Recognition of a DUF3291 domain-containing protein by a helical minibinder

A surface that mixes aromatic rings, charged side chains and exposed backbone asks a binder to cover its nonpolar patches without stranding its polar groups. This site on a DUF3291 domain-containing protein from Alphaproteobacteria posed that problem to a minibinder of 69 residues. All structures and binding outcomes were computed, and none was measured in the laboratory.

Target sequence: MGRHLLAQYNVATLKAPLESAESAEFRNALDAINALGEAQPGFVWRAKGEGFDSATPAPEQNPQYIVNLTVWESAEALAAFAYRTEHRLYVRNREAWFHPRSGPSFVLWWIPKDHTPTDIEGEARLADLAANGPTEHAFDFANRFPPPLVNRADAV

Starting binder sequence: PMEVEELFDELKEIIDRSPASEELKTKYKLRLLGIFLAFAGQPEGRGFTAEGSRARMREVLAEFEEAAR

A model of the two together, with the target as the first chain:
């Protein structure tokens, strides 16, 4: 029987190069956050390496465009990780670290368990969320949608 | 008025202490988190404000409290 996993994609554009002194606190925090997520019960995997590292979202495009792509067993597992994370550091420093963007910076969607999502897919889901608002195809934590397979007959 | 981070913590704590089911708490904590992460994910501006985020968070709590009665 097929099951679905939860994909998570988020983006930001740094005001200074990742390797700069201005980005050092962000860079160090990113390593710690990635390690915490990988240790969280219900974590499945995180995109790494050439263009899929949270520090290098796409080859040769914009080295300051940072993406993160992760896969989780459930929304609850991802939420538990998010609640344990030092998000306040990001809030306090977001004006110093990031350029503003139009529209959402964070999107969720369900994938079949044997599917490996890509940054191209993540960008498409983020654009879907921006254009259409939350739907079963692209959503956020504020507007939760269950996986495609019936897990509960909860009408609302 | 509280900062968005402080309000988020306060409202999360209120939901956590509620006698409501874990399912209901989880539903509304996810909604609260979504508003907070949207706020945290970009600098203020472009029609997106701390005041708007706080208002939406308070609406989430009010809905939770009604659902939990």
């Amino acid at each position: 029987m097929g099951r679905h996993l939860l994909a998570q994609y988020n983006v930001a554009t740094l005001k200074a190069p990742l390797e700069s002194a201005e980005s050092a606190e962000f860079r160090n925090a990113l390593d710690a956050i990635n390690a915490l997520g990988e240790a969280q019960p219900g974590f499945v995997w995180r995109a790494k390496g050439e263009g899929f590292d949270s520090a290098t979202p796409a080859p040769e495009q914009n080295p300051q465009y940072i993406v993160n792509l992760t896969v989780w067993e459930s929304a609850e597992a991802l939420a538990a990780f998010a609640y344990r994370t030092e998000h306040r550091l990001y809030v306090r420093n977001r004006e110093a670290w990031f350029h503003p963007r139009s529209g959402p910076s964070f999107v969720l969607w369900w994938i079949p368990k044997d599917h490996t999502p890509t940054d191209i897919e993540g960008e498409a889901r983020l654009a879907d969320l921006a254009a259409n608002g939350p739907t079963e195809h692209a959503f956020d934590f504020a507007n939760r949608f269950p996986p495609p397979l019936v897990n509960r007959a909860d009408a609302v | 008025p509280m900062e968005v981070e402080e309000l988020f913590d306060e409202l999360k704590e209120i939901i956590d202490r509620s006698p409501a089911s874990e399912e209901l708490k989880t539903k509304y904590k996810l909604r609260l988190l979504g508003i907070f992460l949207a706020f945290a994910g970009q600098p203020e501006g472009r029609g997106f404000t701390a005041e708007g985020s706080r208002a939406r968070m308070r609406e989430v709590l009010a809905e939770f409290e009604e659902a939990a009665r």

In the starting model, the binder's first helix lay against target Tyr83, Arg88 and Val91. Its second helix ran along the same helical face and reached target Phe106 and Phe141, while the following loop met the target between Arg94 and Gly103. Each variant was made from the running best, initially the starting design, and compared with it.

(1) With L33N in place, the binder was predicted to underperform the running best. Leu33, in the binder's second helix, had nestled among target Ala79, Ala82, Tyr83 and Phe141. The variant could not be placed reliably, but asparagine would presumably bring an amide that is costly to desolvate into this largely nonpolar hollow. Leucine was retained.

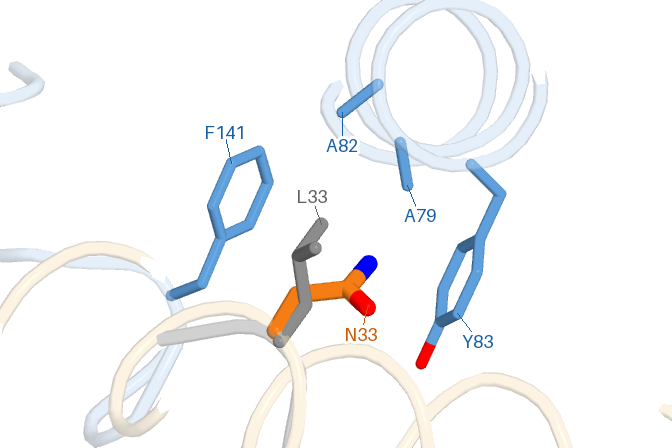
L33N laid onto the earlier pose, with the old side chain gray, the new one orange, and target Ala79, Ala82, Tyr83 and Phe141 blue. In every panel, a dashed line is a polar contact in that particular model; the discussion ignores those that don't recur across predictions.

(2) Relative to the running best, G34Q seemed in the model to disfavor complex formation, and it was dropped. Gly34, in the binder's second helix, had only grazed target Phe141 and Ala142. No dependable geometry emerged for glutamine, whose flexible amide may have found too little there to repay its confinement.

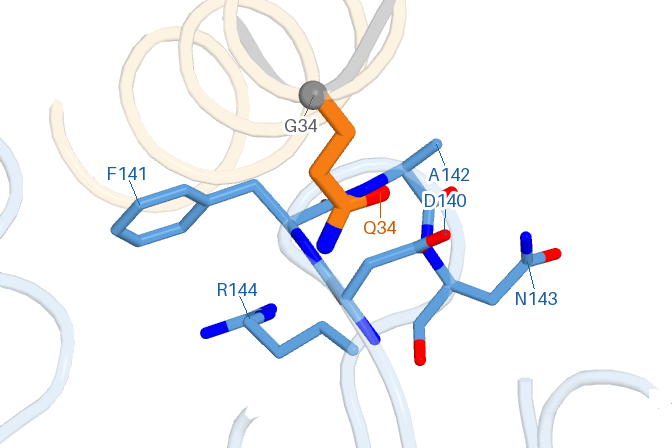
G34Q laid onto the earlier pose, beside target Asp140 through Arg144.

(3) The binder with G34Q/G41A/E65R was predicted to underperform the running best and was set aside. Besides repeating the glutamine, it altered binder Gly41, which had brushed target Ser105 from the end of the second helix, and Glu65, a third-helix residue with no steady target partner. The pose was uncertain, and the added edits evidently did not make up for G34Q.

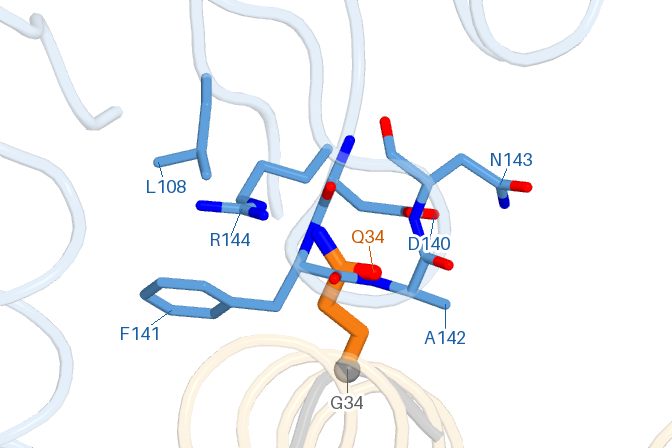
G34Q from this variant laid onto the earlier pose, near target Leu108, Asp140, Phe141 and Ala142.

(4) With K29G in place, modelled binding fell below that of the running best, so lysine stayed. Binder Lys29, in the second helix, had rested against target Tyr83 and hydrogen-bonded to it through its own backbone. Glycine removed the side chain and may also have loosened the helix, although no reliable pose was available to separate these effects.

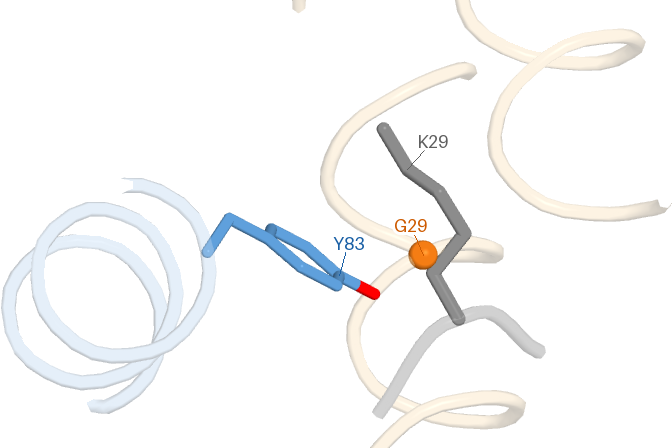
K29G beside target Tyr83.

(5) Relative to the running best, Q42Y was predicted to disfavor association and was not kept. Gln42, in the binder's loop, had lain against target Arg101, hydrogen-bonding to target Arg94 through its backbone and to the backbone of target Gly103 through its side chain. The new arrangement was unresolved, but a bulky phenol would plausibly be a poor stand-in for a slender amide.

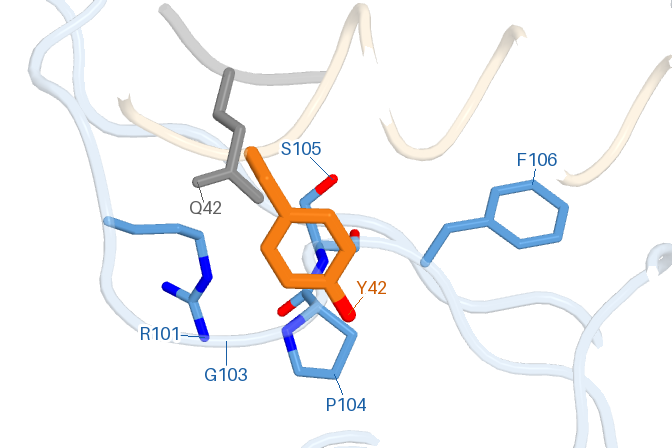
Q42Y laid onto the earlier pose, near target Arg101, Gly103, Pro104 and Ser105.

(6) The binder with L30M/F39P/E44K trailed the running best in predicted binding and was discarded. In its second helix, Leu30 had touched target Ala79, Phe141 and Arg144, and Phe39 had leaned on target Arg94. In its loop, the backbone of Glu44 had hydrogen-bonded to target Glu95. Proline, lacking a backbone NH, may have distorted the helix, but the pose was indeterminate and no edit was isolated.

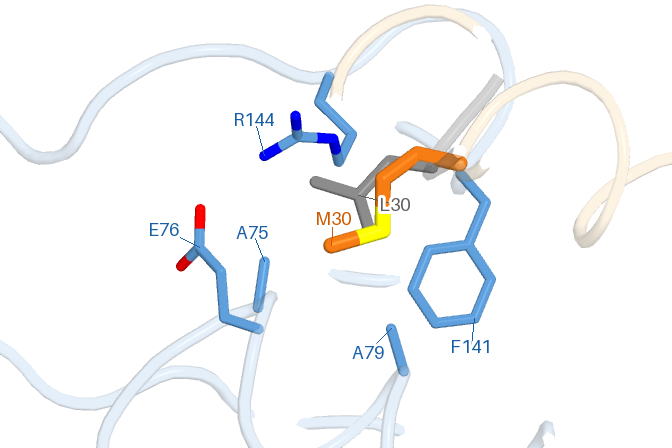
L30M among target Ala75, Glu76, Ala79, Phe141 and Arg144.

(7) With L32F/Q42F/R46M in place, the binder was expected to underperform the running best, which stood. Leu32, in the binder's second helix, had scarcely reached target Tyr83, while loop residue Arg46 had contacted target Pro100 and hydrogen-bonded to Ser102. Replacing both Gln42 and Arg46 with nonpolar residues probably cost the loop its side-chain hydrogen bonds, although no trustworthy complex showed this.

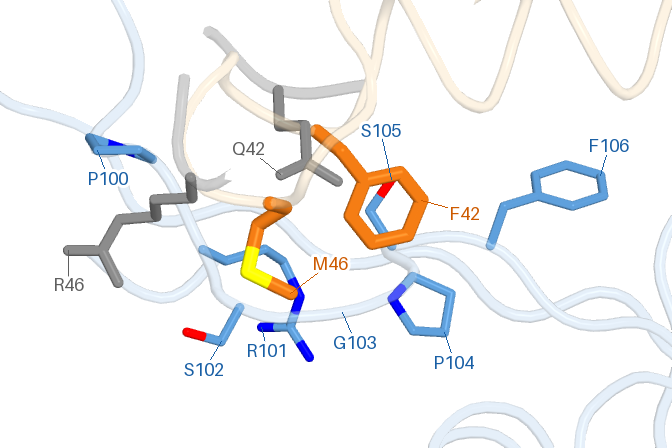
Q42F/R46M laid onto the earlier pose, along target Pro100 through Phe106.

(8) Relative to the running best, Q42E appeared in the calculation to disfavor complex formation, and glutamine remained. Glutamate has nearly the shape of binder Gln42, but its charged side chain cannot donate a hydrogen bond to target backbone. Its placement was uncertain. Taken with Q42Y, the result suggested that the amide itself mattered at this position.

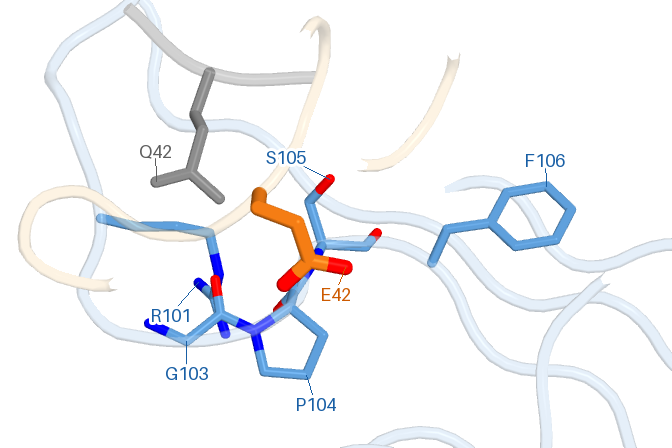
Q42E laid onto the earlier pose, near target Arg101, Gly103 and Ser105.

(9) The binder with F8K/L32F/I35R was predicted to underperform the running best and went no further. Phe8, in the binder's first helix, had packed against target Tyr83. In the second helix, Leu32 had been marginal and Ile35 had made no lasting contact. Exchanging an aromatic ring for a positive charge near target Arg88 was one plausible cost, though the combined edits and unsettled pose left the cause open.

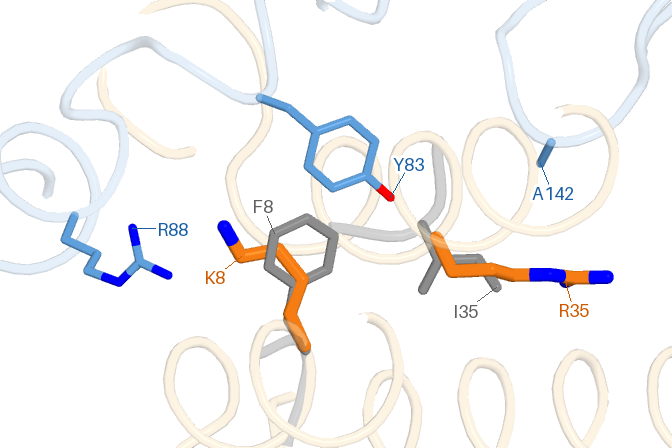
F8K/I35R laid onto the earlier pose, with target Tyr83, Arg88 and Ala142.

(10) With T26H/L33I/E44N in place, computed binding fell short of the running best, and the edits were dropped. Thr26, in the binder's second helix, had touched target Glu76, and binder Glu44 had engaged target Glu95 through its backbone. Isoleucine kept position 33 nonpolar, but its branch near the backbone might have fitted less well between target Tyr83 and Phe141. No clear pose tested that idea, and either companion edit could have contributed.

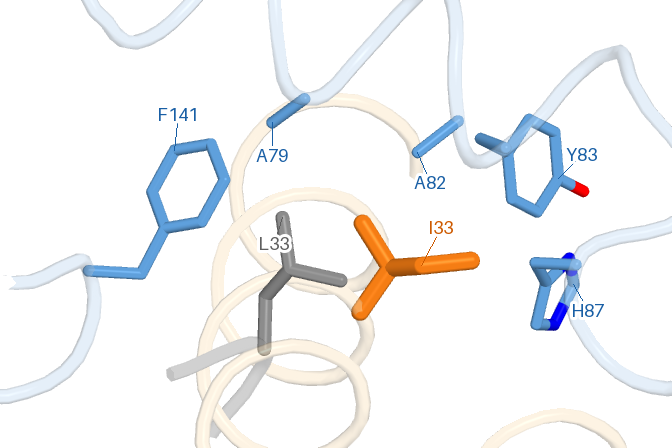
L33I among target Ala79, Ala82, Tyr83, His87 and Phe141.

(11) Relative to the running best, F8Y was predicted to disfavor binding, so phenylalanine was kept. The edit added only a hydroxyl to the binder ring that had lain on target Tyr83. That group may have been crowded or left without a hydrogen-bond partner, but the modelled complex was too uncertain to tell.

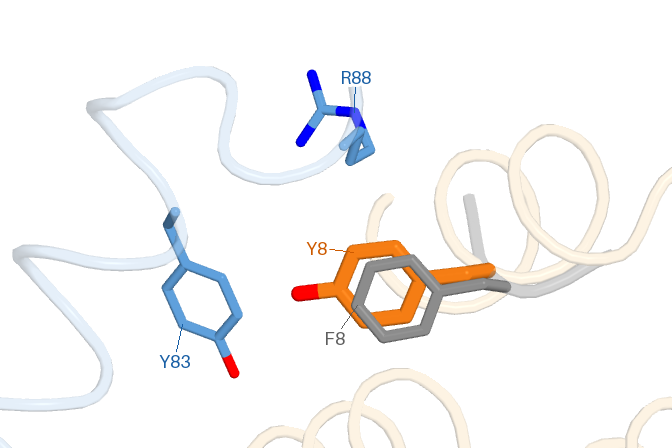
F8Y beside target Tyr83 and Arg88.

(12) The binder with E23I underperformed the running best in the prediction and was not retained. Glu23, early in the binder's second helix, had held no steady contact with the target, and the variant gave no reliable pose. The contacts did not explain this result.

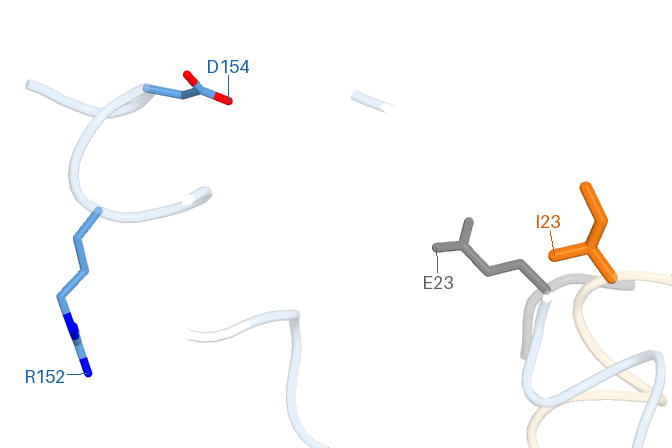
E23I with target Arg152 and Asp154.

(13) With E23Q/L30W/R31T in place, the binder was predicted to outperform the running best, and all three edits were carried forward. Binder Trp30 kept leucine's contacts with target Ala79, Phe141 and Arg144 and extended to Ala75 and Glu76. Binder Thr31 still touched target Ala142 but lacked the hydrogen bond that Arg31 had made to its backbone, while Gln23 had no steady partner. Broader coverage by the aromatic ring was the likeliest explanation, although L30W was not tested alone.

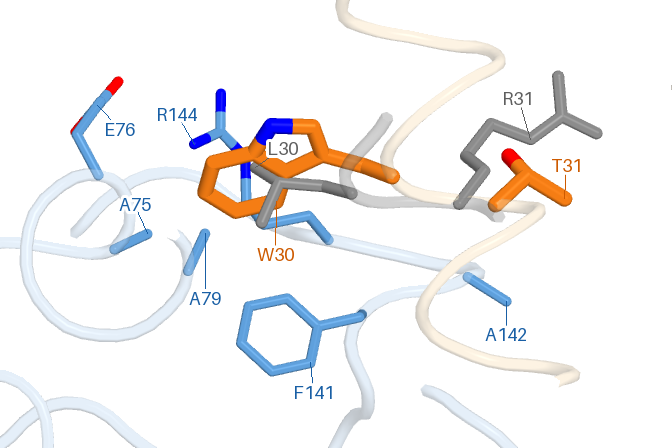
L30W/R31T against target Ala75, Glu76, Ala79, Phe141, Ala142 and Arg144.

(14) Relative to the running best, L33F/G34E/E44D seemed in the model to disfavor complex formation strongly, and it was discarded. Phenylalanine may have overfilled the hollow occupied by binder Leu33, while glutamate at position 34 would have brought negative charge near target Asp140. Aspartate also shortened the loop side chain at position 44. Without a credible pose, the large loss could not be divided among these edits.

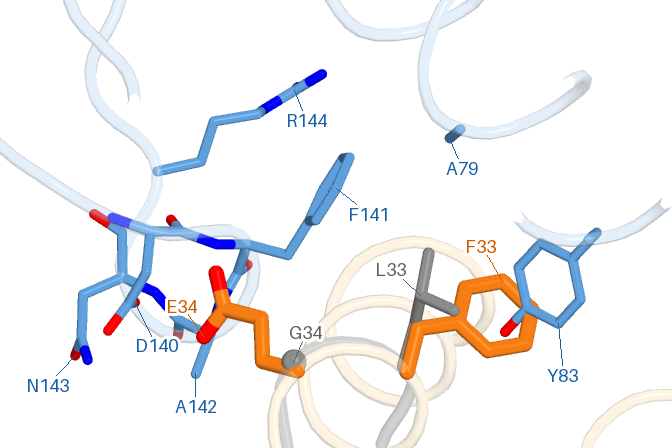
L33F/G34E laid onto the earlier pose, near target Ala79, Tyr83, Asp140 and Phe141.

(15) The binder with P43E was predicted to outbind the running best by a wide margin and replaced it. Pro43, in the binder's loop, had rested on target Glu95, Phe98, His99 and Pro100. Glu43 instead lay against target Arg101, Pro104 and Ser105, hydrogen-bonding to the serine's backbone and side chain. Binder Gln42 exchanged its earlier hydrogen bonds to target Arg94 and Gly103 for side-chain bonds to the backbones of Arg94 and Phe98, and binder Phe36 lost contact with target His87. Removing proline's constraint probably let the loop resettle, with the carboxylate well suited to the serine's NH and hydroxyl.

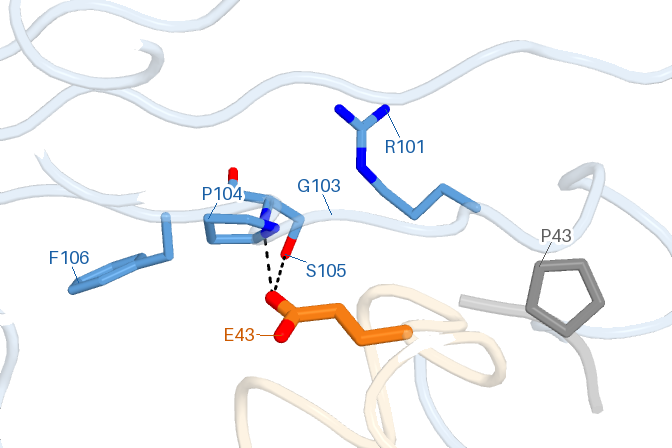
P43E, with the old binder laid onto the new pose, near target Arg101, Pro104 and Ser105.

(16) With G41E/E44K/G45Y in place, predicted binding fell far below the running best, which was kept. Binder Gly41 had skimmed target Arg101 and Ser105, and binder Glu44 and Gly45 had paired backbone to backbone with Arg101. Glu44 had also touched target Pro100 and sat near the like charge of target Glu95, so lysine might have eased a repulsion. Any such benefit was apparently outweighed, perhaps because replacing the glycines disrupted the turn, though the new geometry was undetermined.

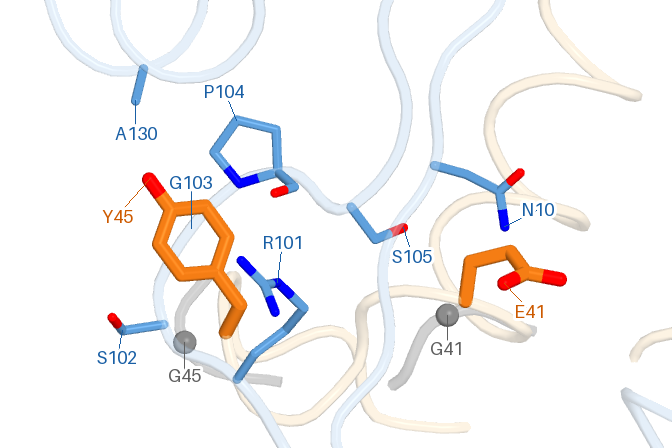
G41E/G45Y laid onto the earlier pose, near target Arg101 through Ser105.

(17) Relative to the running best, W30F/G34H/F36L was predicted to favor complex formation, and these second-helix edits were kept. Binder Phe30 reached the same target residues as tryptophan. His34 packed against target Phe106, Asp140 and Ala142, where its flat ring may have fitted better than glutamine or glutamate. Leu36 preserved the contact with target Val91 and added Arg88. Elsewhere, binder Ala40 settled against target Tyr90 and Val91, and binder Lys29 lost its backbone hydrogen bond to target Tyr83. The helix seemed to have reseated, but no single edit could be credited.

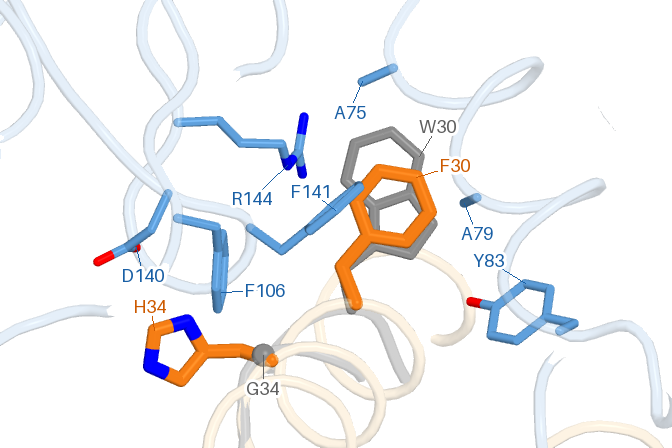
W30F/G34H among target Ala75, Ala79, Phe106, Asp140, Phe141 and Arg144.

The best design overall was variant 17, which differed from the start by E23Q/L30F/R31T/G34H/F36L/P43E. Its predicted binding was far better than that of the starting design, and its interface was modelled with confidence.

Final binder sequence: PMEVEELFDELKEIIDRSPASEQLKTKYKFTLLHILLAFAGQEEGRGFTAEGSRARMREVLAEFEEAAR

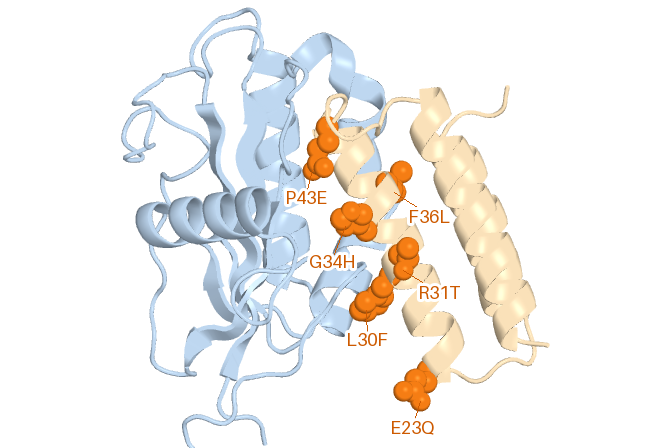
The final complex, with the target pale blue, the binder pale orange and the side chains that differ from the start as orange spheres.

The predictions favored a largely nonpolar second helix on the binder. It carried an aromatic ring at position 30 over target Ala75, Ala79 and Phe141, leucine at 33 against target Tyr83, and Leu37 against target Phe106 and Phe141. Binder His34 and Leu36 were favored in combination with Phe30, while Phe39 and Ala40 extended the packing around target Val91. On the first helix, the preferred design kept Phe8 against target Tyr83, with binder Glu5 and Asp9 forming salt bridges to target Arg92 and Arg88, respectively.

In the binder's loop, the predictions favored hydrogen bonding to exposed target backbone: a glutamine amide at 42, a glutamate at 43 for target Ser105, and backbone pairing with target Arg101 through residues 42, 44 and 45. They disfavored asparagine at 33, glutamine at 34, glycine at 29, tyrosine at 8, isoleucine at 23, and tyrosine or glutamate at 42. On the less direct evidence of combined edits, they also argued against reshaping Leu33, placing an acid at 34, putting proline in the second helix, or replacing Gly41 and Gly45 with large side chains.